# Minibinder variants against a Chryseobacterium sigma-70 region 2 protein

The target is an RNA polymerase sigma-70 region 2 domain-containing protein from Chryseobacterium.

Target sequence: MKTNSIRKYSDNELHLLIQKKNKTAFTLLYEYYGSMIYGLAMHALKSKELADEIVELTFIKVWDSIHLFKLQKKTFCMWLVGLFIATAQDYLESKNIEFVFKNSGFPSFTFEIIGEKAC

Starting binder: PPLTEDEEVERELRELLREAAEVYKRTGSADEAISAYFAEFNAVDPRVSKSFRKREKEIFEEFIEEYRGTPLGSNFRTLYNILRDGQERRDRQ

Predicted starting complex, target first:
């Protein structure tokens, strides 16, 4: 066994517990991954305001969407990152913000803001 | 004698970065390497004190330099920046 004694639950254990609506497991998920998602958001968006909103929305979507996660298709970390990307795209679109998404591979992706869409 | 908490975190961080590098060497995938890192290590969270952050930076810089010019080195740099930004947000709360 690896000596990562500080991380009490594996990703597989966390997702199963969250599927059962275990609030403690959700809190641990945020403790394990919240700062990473914020850092990704800052790297991708270069805006504290956008990052703060999109991080919050991402974790709300985890609670609502965990039943869609399929371990056989991707790791939980990559599923969470995909959920962040989708949430960011949806948020920017809802605000009529025009962007170009560039993905060089995890963790290197960006939303290049062009401007607002004309209505 | 048993390791202090900071010494244990340092050993775990070094081991995880080496294991990520081994995944990269085996697969050619920096994505899989960084995913392996997060599966094993709660890298930001309650254990990383402000006093450890200088040491954490030094350790990441060792691996970034070792893999300079490769996709893994670039990903280690981006990973460190991501973790640092998350830690700084937590500090403001």
């Amino acid at each position: 066994m690896k000596t990562n004694s500080i991380r009490k639950y594996s990703d597989n254990e966390l997702h199963l517990l969250i599927q059962k609506k275990n609030k403690t497991a959700f809190t641990l998920l945020y403790e394990y991954y919240g700062s990473m998602i914020y850092g990704l958001a800052m790297h991708a968006l270069k805006s504290k305001e956008l990052a703060d909103e999109i991080v919050e929305l991402t974790f709300i979507k985890v609670w609502d969407s965990i039943h869609l996660f399929k371990l056989q298709k991707k790791t939980f970390c990559m599923w969470l990152v995909g959920l962040f990307i989708a949430t960011a795209q949806d948020y920017l679109e809802s605000k009529n913000i025009e962007f170009v998404f560039k993905n060089s591979g995890f963790p290197s992706f960006t939303f290049e803001i062009i401007g607002e869409k004309a209505c | 004698p048993p390791l202090t908490e900071d010494e244990e975190v340092e050993r775990e961080l070094r081991e995880l970065l080496r294991e990520a590098a081994e995944v990269y060497k085996r697969t050619g995938s920096a994505d899989e390497a960084i995913s392996a890192y997060f599966a094993e290590f709660n890298a930001v969270d309650p254990r990383v004190s402000k006093s450890f952050r200088k040491r954490e930076k030094e350790i990441f810089e060792e691996f970034i330099e070792e893999y300079r010019g490769t996709p893994l080195g670039s990903n280690f740099r981006t990973l460190y920046n991501i973790l640092r930004d998350g830690q700084e947000r937590r500090d403001r709360q």

All structures and binding effects here are computed predictions, not experimental measurements.

## 1. p.Arg11His

Binder Arg11, on helix 1, makes no lasting contact with the target. With p.Arg11His, the binder is predicted to hold on about as firmly, so the starting design remains the incumbent. His11 also stays clear. The pose shifts, trading hydrogen bonds to the backbone of target Phe106 for contacts with target Arg7, Met42 and Pro107, which may roughly compensate.

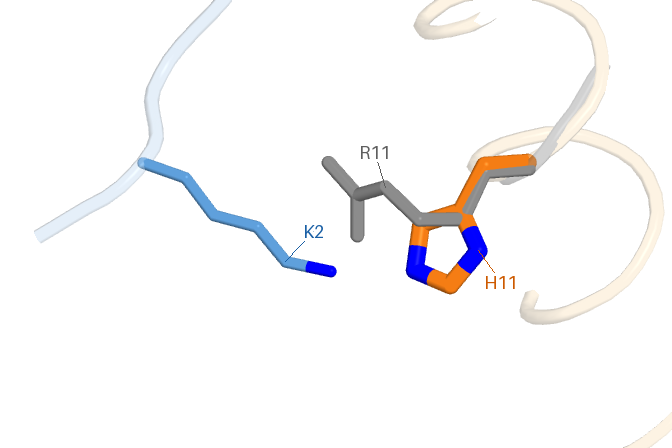
The p.Arg11His site with the old binder laid onto the new pose, showing the old side chain in gray, the new one in orange and target Lys2 in blue. Here and below, any dashes link polar atoms that lie close in one sampled model; the description keeps to bonds found in a majority of the models.

## 2. p.Arg89Lys

On binder helix 4, Arg89 lies against target Tyr38 and forms a salt bridge with Asp52. Modelled in complex, the p.Arg89Lys variant seems no different as a binder and is set aside. Lysine keeps the Tyr38 contact without the salt bridge, suggesting that this ion pair contributes little.

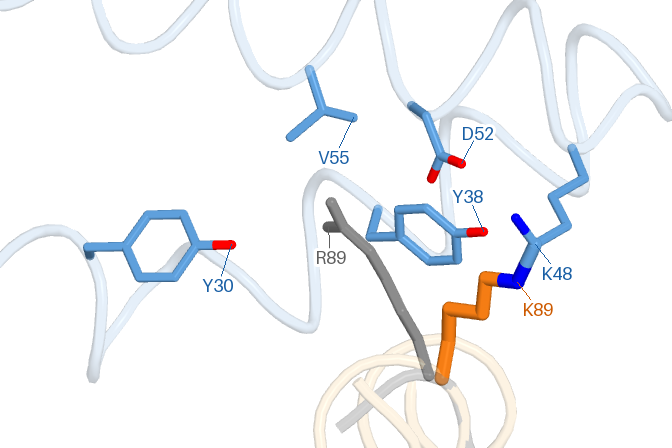
The p.Arg89Lys site with target Tyr30, Tyr38 and Asp52.

## 3. p.Ile82Ala and p.Arg92Ser

Binder Ile82, on helix 4, nestles among target Met36, Gly39, Leu40, His43 and Pro107, while binder Arg92 sits near the like charge of target Lys48. Adding both replacements should make binding far weaker. No reliable pose emerges. I suspect alanine leaves the hydrophobic patch unfilled, though the two effects cannot be separated.

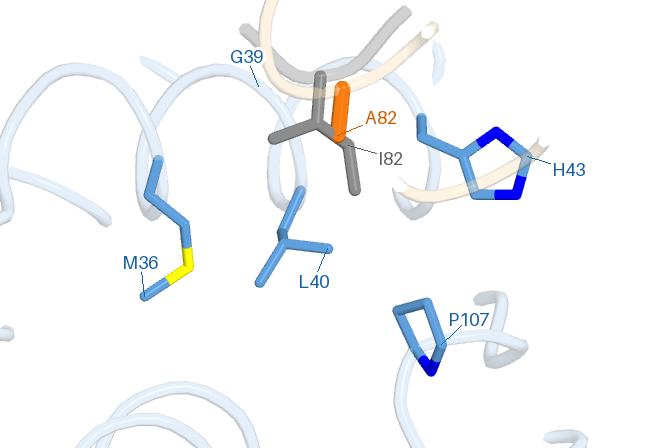
The p.Ile82Ala site with target Met36, Leu40, His43 and Pro107.

## 4. p.Val44Thr and p.Ile82Gln

Binder Val44, on helix 2, grazes target Tyr32, and binder Ile82 covers the patch around target Leu40. Together, the replacements sharply reduce predicted affinity. The binder cannot be placed with confidence, possibly because burying a polar amide at position 82 is costly.

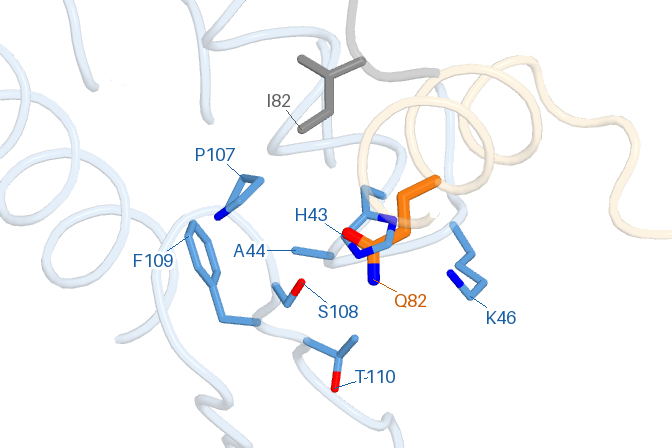
The p.Ile82Gln variant laid onto the earlier pose, near target His43, Pro107 and Phe109.

## 5. p.Gly86Ser

Gly86, on binder helix 4, just brushes target Ser35 and Tyr38. With p.Gly86Ser, the binder is expected to hold the target far less firmly. There is no dependable pose to inspect, but the helices probably approach too closely here for even a small side chain.

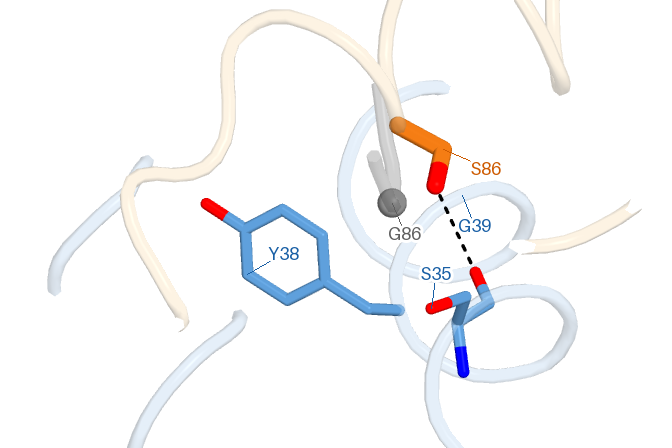
The p.Gly86Ser site with target Ser35, Tyr38 and Gly39.

## 6. p.Asn75Ile

Binder Asn75, on helix 4, hydrogen-bonds to the backbone of target Phe106 and rests against Pro107. The modelled p.Asn75Ile variant appears to be a weaker binder. Isoleucine makes no lasting contact, and binder Asp31 leaves Phe106 for target Met78 as the pose shifts. The amide likely anchors this target loop through a bond that a hydrocarbon side chain cannot make.

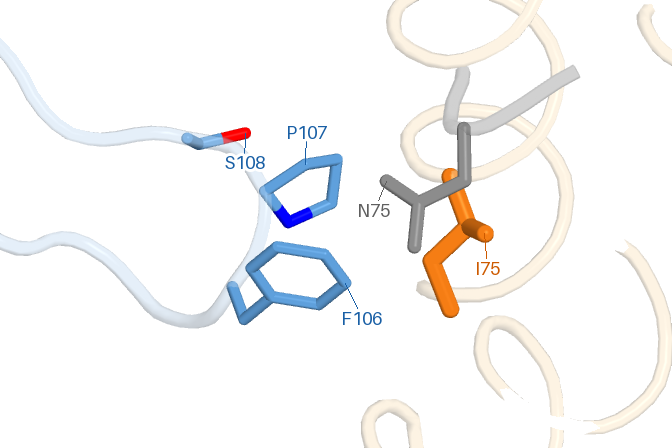
The p.Asn75Ile site with target Phe106, Pro107 and Ser108.

## 7. p.Arg47Pro

Arg47 occupies a binder loop and has no persistent target partner. Adding p.Arg47Pro should leave binding about the same, and the incumbent stands. Proline also makes no steady contact, and the loop seems to tolerate its rigidity. Elsewhere, binder Ile34 reaches target Pro107 while binder Asp31 loses its hydrogen bond to target Phe106.

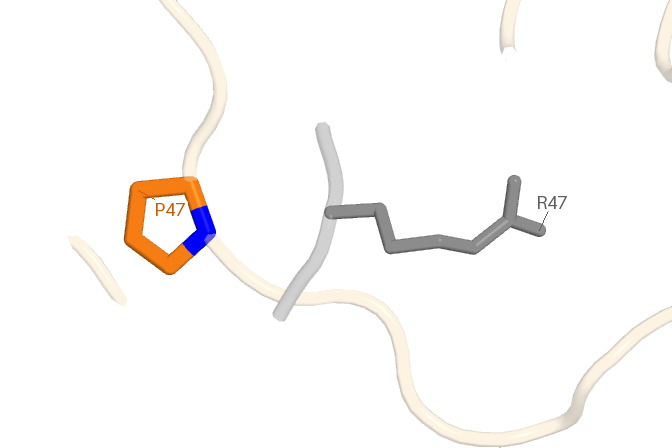
The p.Arg47Pro site with the old binder laid onto the new pose and no target residue near enough to draw.

## 8. p.Gly86Leu

Binder Gly86 only skims target Ser35 and Tyr38. The p.Gly86Leu replacement greatly reduces computed affinity. No convincing complex forms, and as with serine, crowding against the target helix is the likely cause.

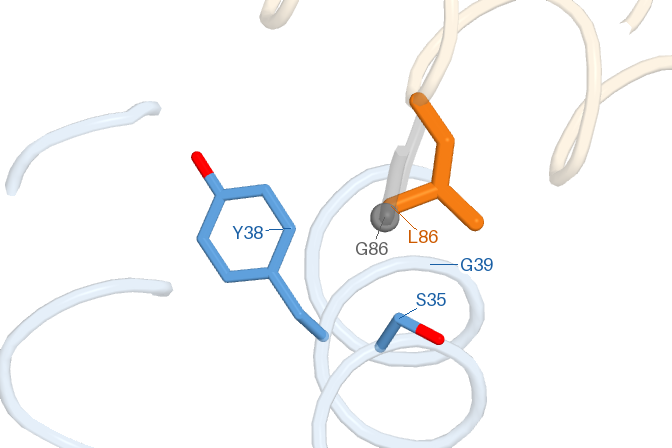
The p.Gly86Leu site with target Ser35, Tyr38 and Gly39.

## 9. p.Arg47Trp and p.Gly86Gln

Binder Arg47 has no steady partner, while Gly86 faces target Ser35 and Tyr38. With both replacements, the predicted hold is far looser. The pose is unresolved. Given the single mutants at position 86, glutamine could explain this, although tryptophan may contribute.

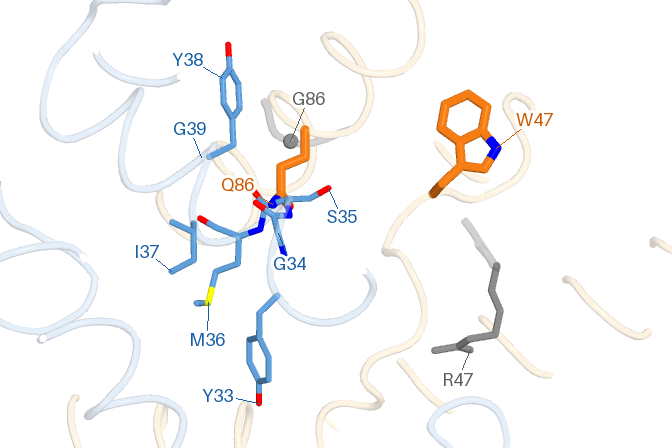
The p.Gly86Gln and p.Arg47Trp variant laid onto the earlier pose, beside target Tyr33 through Gly39.

## 10. p.Arg89Tyr

Binder Arg89 leans on target Tyr38 and pairs with Asp52. In the model, the p.Arg89Tyr variant looks a far stronger binder, and it becomes the incumbent. Tyr89 hydrogen-bonds to target Tyr30 and lies against Tyr30, Gly34 and Tyr38. A flat ring with a polar tip plausibly suits the space over a glycine flanked by aromatics better than arginine or lysine does. The pose also shifts, and binder Arg92 takes over the salt bridge to target Asp52.

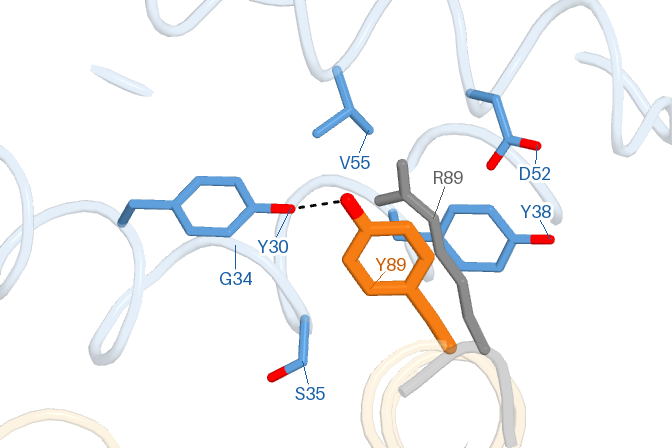
The p.Arg89Tyr site with target Tyr30, Gly34, Tyr38 and Asp52.

## 11. p.Ser35Ile and p.Ile82Ser

The binder's Ser35, on helix 2, lightly touches target Met78 and Phe106, and its Ile82 now contacts target Gly39, Leu40 and Pro107. Adding this pair should weaken binding greatly. Without a trustworthy pose, my best guess is that a small polar serine cannot replace isoleucine's packing.

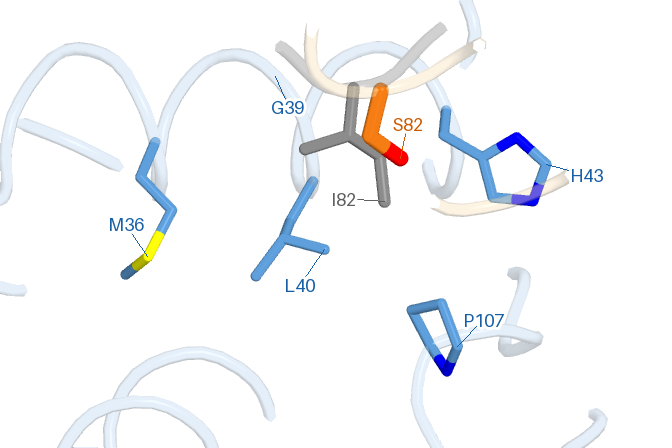
The p.Ile82Ser site with target Gly39, Leu40 and Pro107.

## 12. p.Thr78Ala and p.Arg92Tyr

On binder helix 4, Thr78 rests against target His43 and Pro107, while Arg92 hydrogen-bonds to target Tyr38 and pairs with Asp52. The double replacement lowers predicted affinity steeply. In a shifted pose, Ala78 only grazes its neighbours, and Tyr92 lies against target Lys48 with neither polar link. Both losses probably matter.

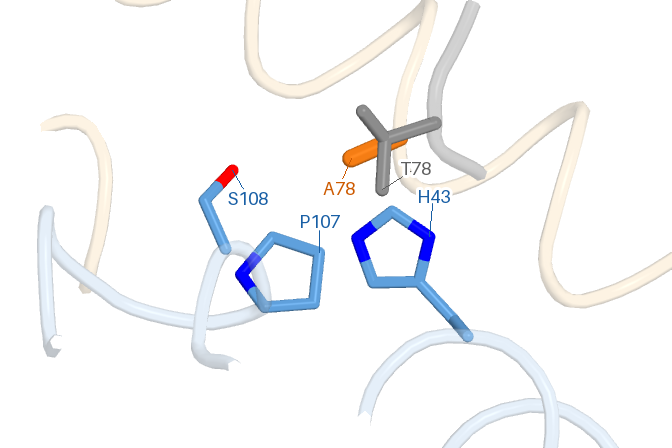
The p.Thr78Ala site with target His43, Pro107 and Ser108.

## 13. p.Arg92Lys

Here binder Arg92, which links target Tyr38 and Asp52, changes alone. With p.Arg92Lys, the binder is predicted to hold less firmly. The pose moves, and lysine makes neither link, ending up near the positive target Lys48. Charge alone seems insufficient without arginine's reach and branched hydrogen-bonding group.

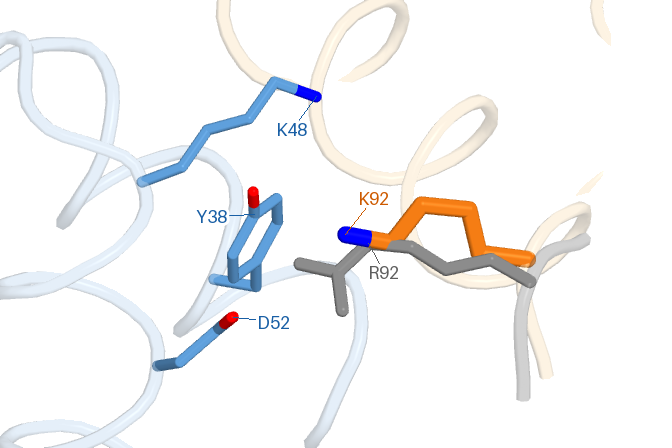
The p.Arg92Lys site with target Tyr38, Lys48 and Asp52.

## 14. p.Glu15Phe and p.Ile82Thr

Binder Glu15, on helix 1, brushes target Met1, and binder Ile82 meets target Gly39, Leu40 and Pro107. The modelled double mutant seems a weaker binder. Phe15 finds no steady partner, while Thr82 keeps Gly39 and Leu40 but loses Pro107. Threonine is beta-branched like isoleucine, which may explain why the drop is milder than in the other mutants involving position 82.

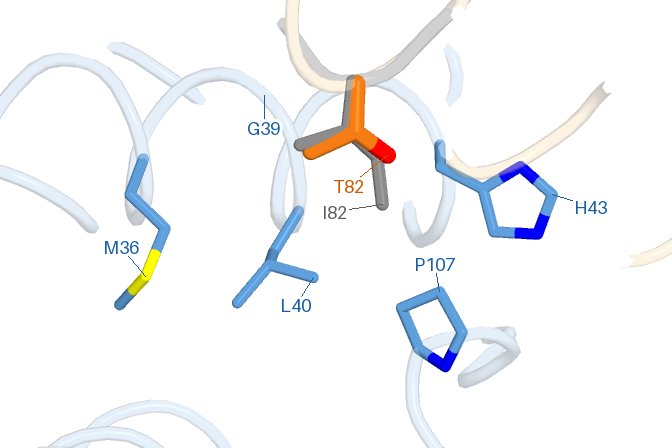
The p.Ile82Thr site with target Gly39, Leu40 and Pro107.

## 15. p.Val44Gln and p.Ile82Glu

Binder Val44 now rests on target Ser5, with Ile82 over the target's Leu40 patch. Adding these replacements should make binding much weaker. No credible pose results. A carboxylate on a hydrophobic surface is the likelier cause, though it is not tested alone.

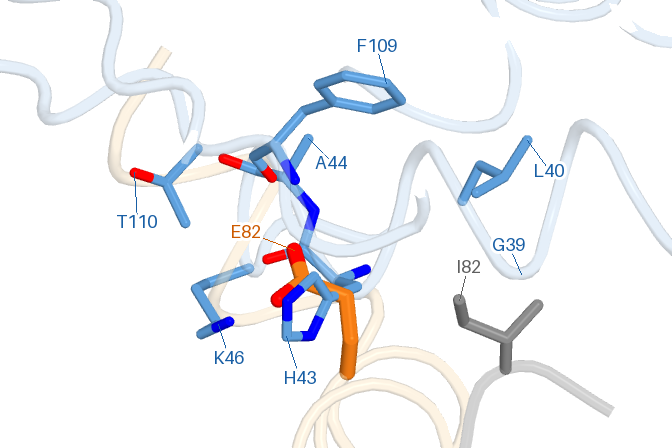
The p.Ile82Glu variant laid onto the earlier pose, near target Gly39, Leu40 and His43.

## 16. p.Pro46Leu

Pro46, at the end of binder helix 2, has no lasting target contact. The p.Pro46Leu replacement greatly enhances predicted affinity and joins Tyr89 in the incumbent. Leucine reaches target Ile6, Arg7 and Tyr32, while binder Phe41 gains target Tyr33 and Met36, and binder Phe38 gains target Pro107. The benefit probably comes from extending the hydrophobic interface toward the target's N-terminal loop.

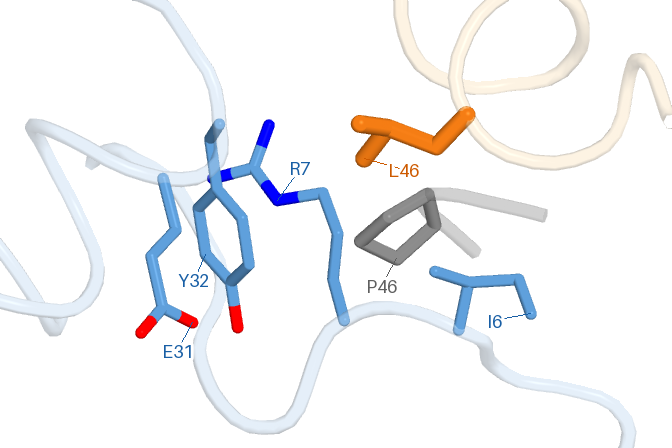
The p.Pro46Leu site with target Ile6, Arg7, Glu31 and Tyr32.

## 17. p.Ile34Val and p.Gly86Phe

Binder Ile34, on helix 2, sits against target Phe106 and Pro107, and binder Gly86 skims target Ser35 and Gly39. With both replacements, the computed grip is far weaker. The binder's placement becomes uncertain. Valine may lose some packing, but a ring in place of Gly86 is my main suspect.

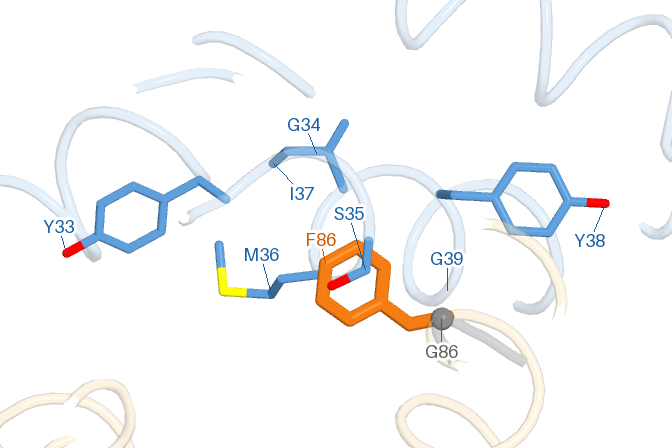
The p.Gly86Phe variant laid onto the earlier pose, beside target Tyr33 through Gly39.

## 18. p.Asp45Met and p.Glu56Val

Binder Asp45, on helix 2, grazes target Ser35, while Glu56, on binder helix 3, has no steady partner. Modelled with the target, this mutant appears a stronger binder and becomes the incumbent. Neither new side chain makes lasting target contact. Binder Phe38 gains target Leu40 and Met78, and binder Ser35 gains target Phe106, but binder Phe41 and Asn42 lose contacts. These changes do not clearly explain the gain, and neither replacement can be credited alone.

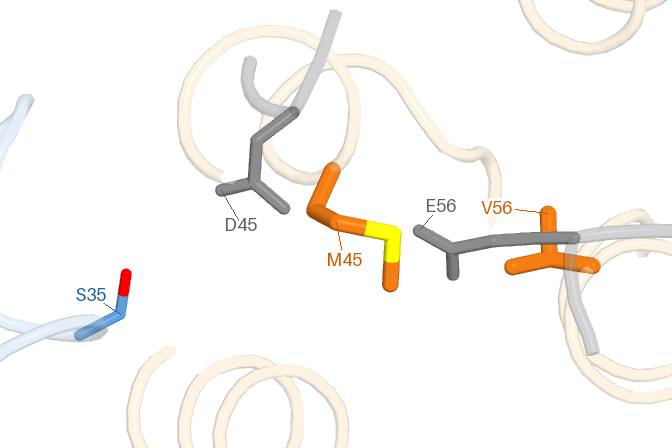
The p.Asp45Met and p.Glu56Val replacements with target Ser35.

## What this target wants from a binder

The best design carries p.Asp45Met, p.Pro46Leu, p.Glu56Val and p.Arg89Tyr, and is predicted to bind far better than the start.

Final binder: PPLTEDEEVERELRELLREAAEVYKRTGSADEAISAYFAEFNAVMLRVSKSFRKRVKEIFEEFIEEYRGTPLGSNFRTLYNILRDGQEYRDRQ

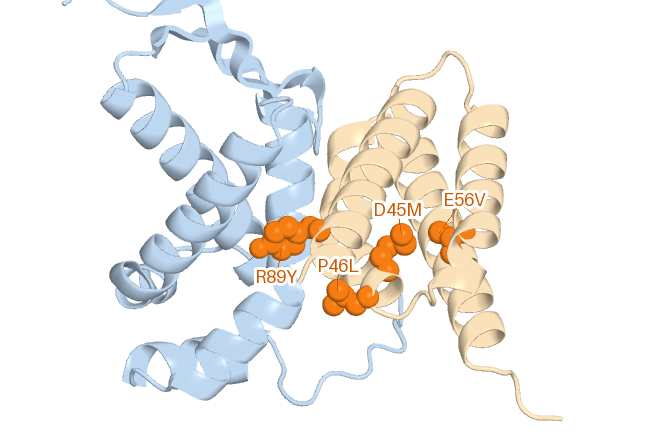
The final complex, with the target pale blue, the binder pale orange and side chains that differ from the start as orange spheres.

Binder helices 2 and 4 carry most of the interface. On helix 4, the predictions favor tyrosine at 89 against target Tyr30, Gly34 and Tyr38, and alongside it arginine at 92 to reach target Asp52. They also favor glycine at 86 and asparagine at 75, whose amide bonds to the backbone of target Phe106. Hydrophobic Ile82 and its neighbour Thr78 appear important for covering the target's Leu40, His43 and Pro107, though that evidence comes from paired replacements.

On helix 2, the models favor leucine at 46 against target Tyr32. Binder Ile34 and Phe38 supply nonpolar packing around target Phe106 and Pro107, but neither is tested alone. Binder Met45 and, on helix 3, Val56 are supported only as a pair.

The predictions argue against adding a side chain at binder position 86, putting small, polar or charged residues at 82, making 75 hydrophobic, or treating lysine as equivalent to arginine at 92.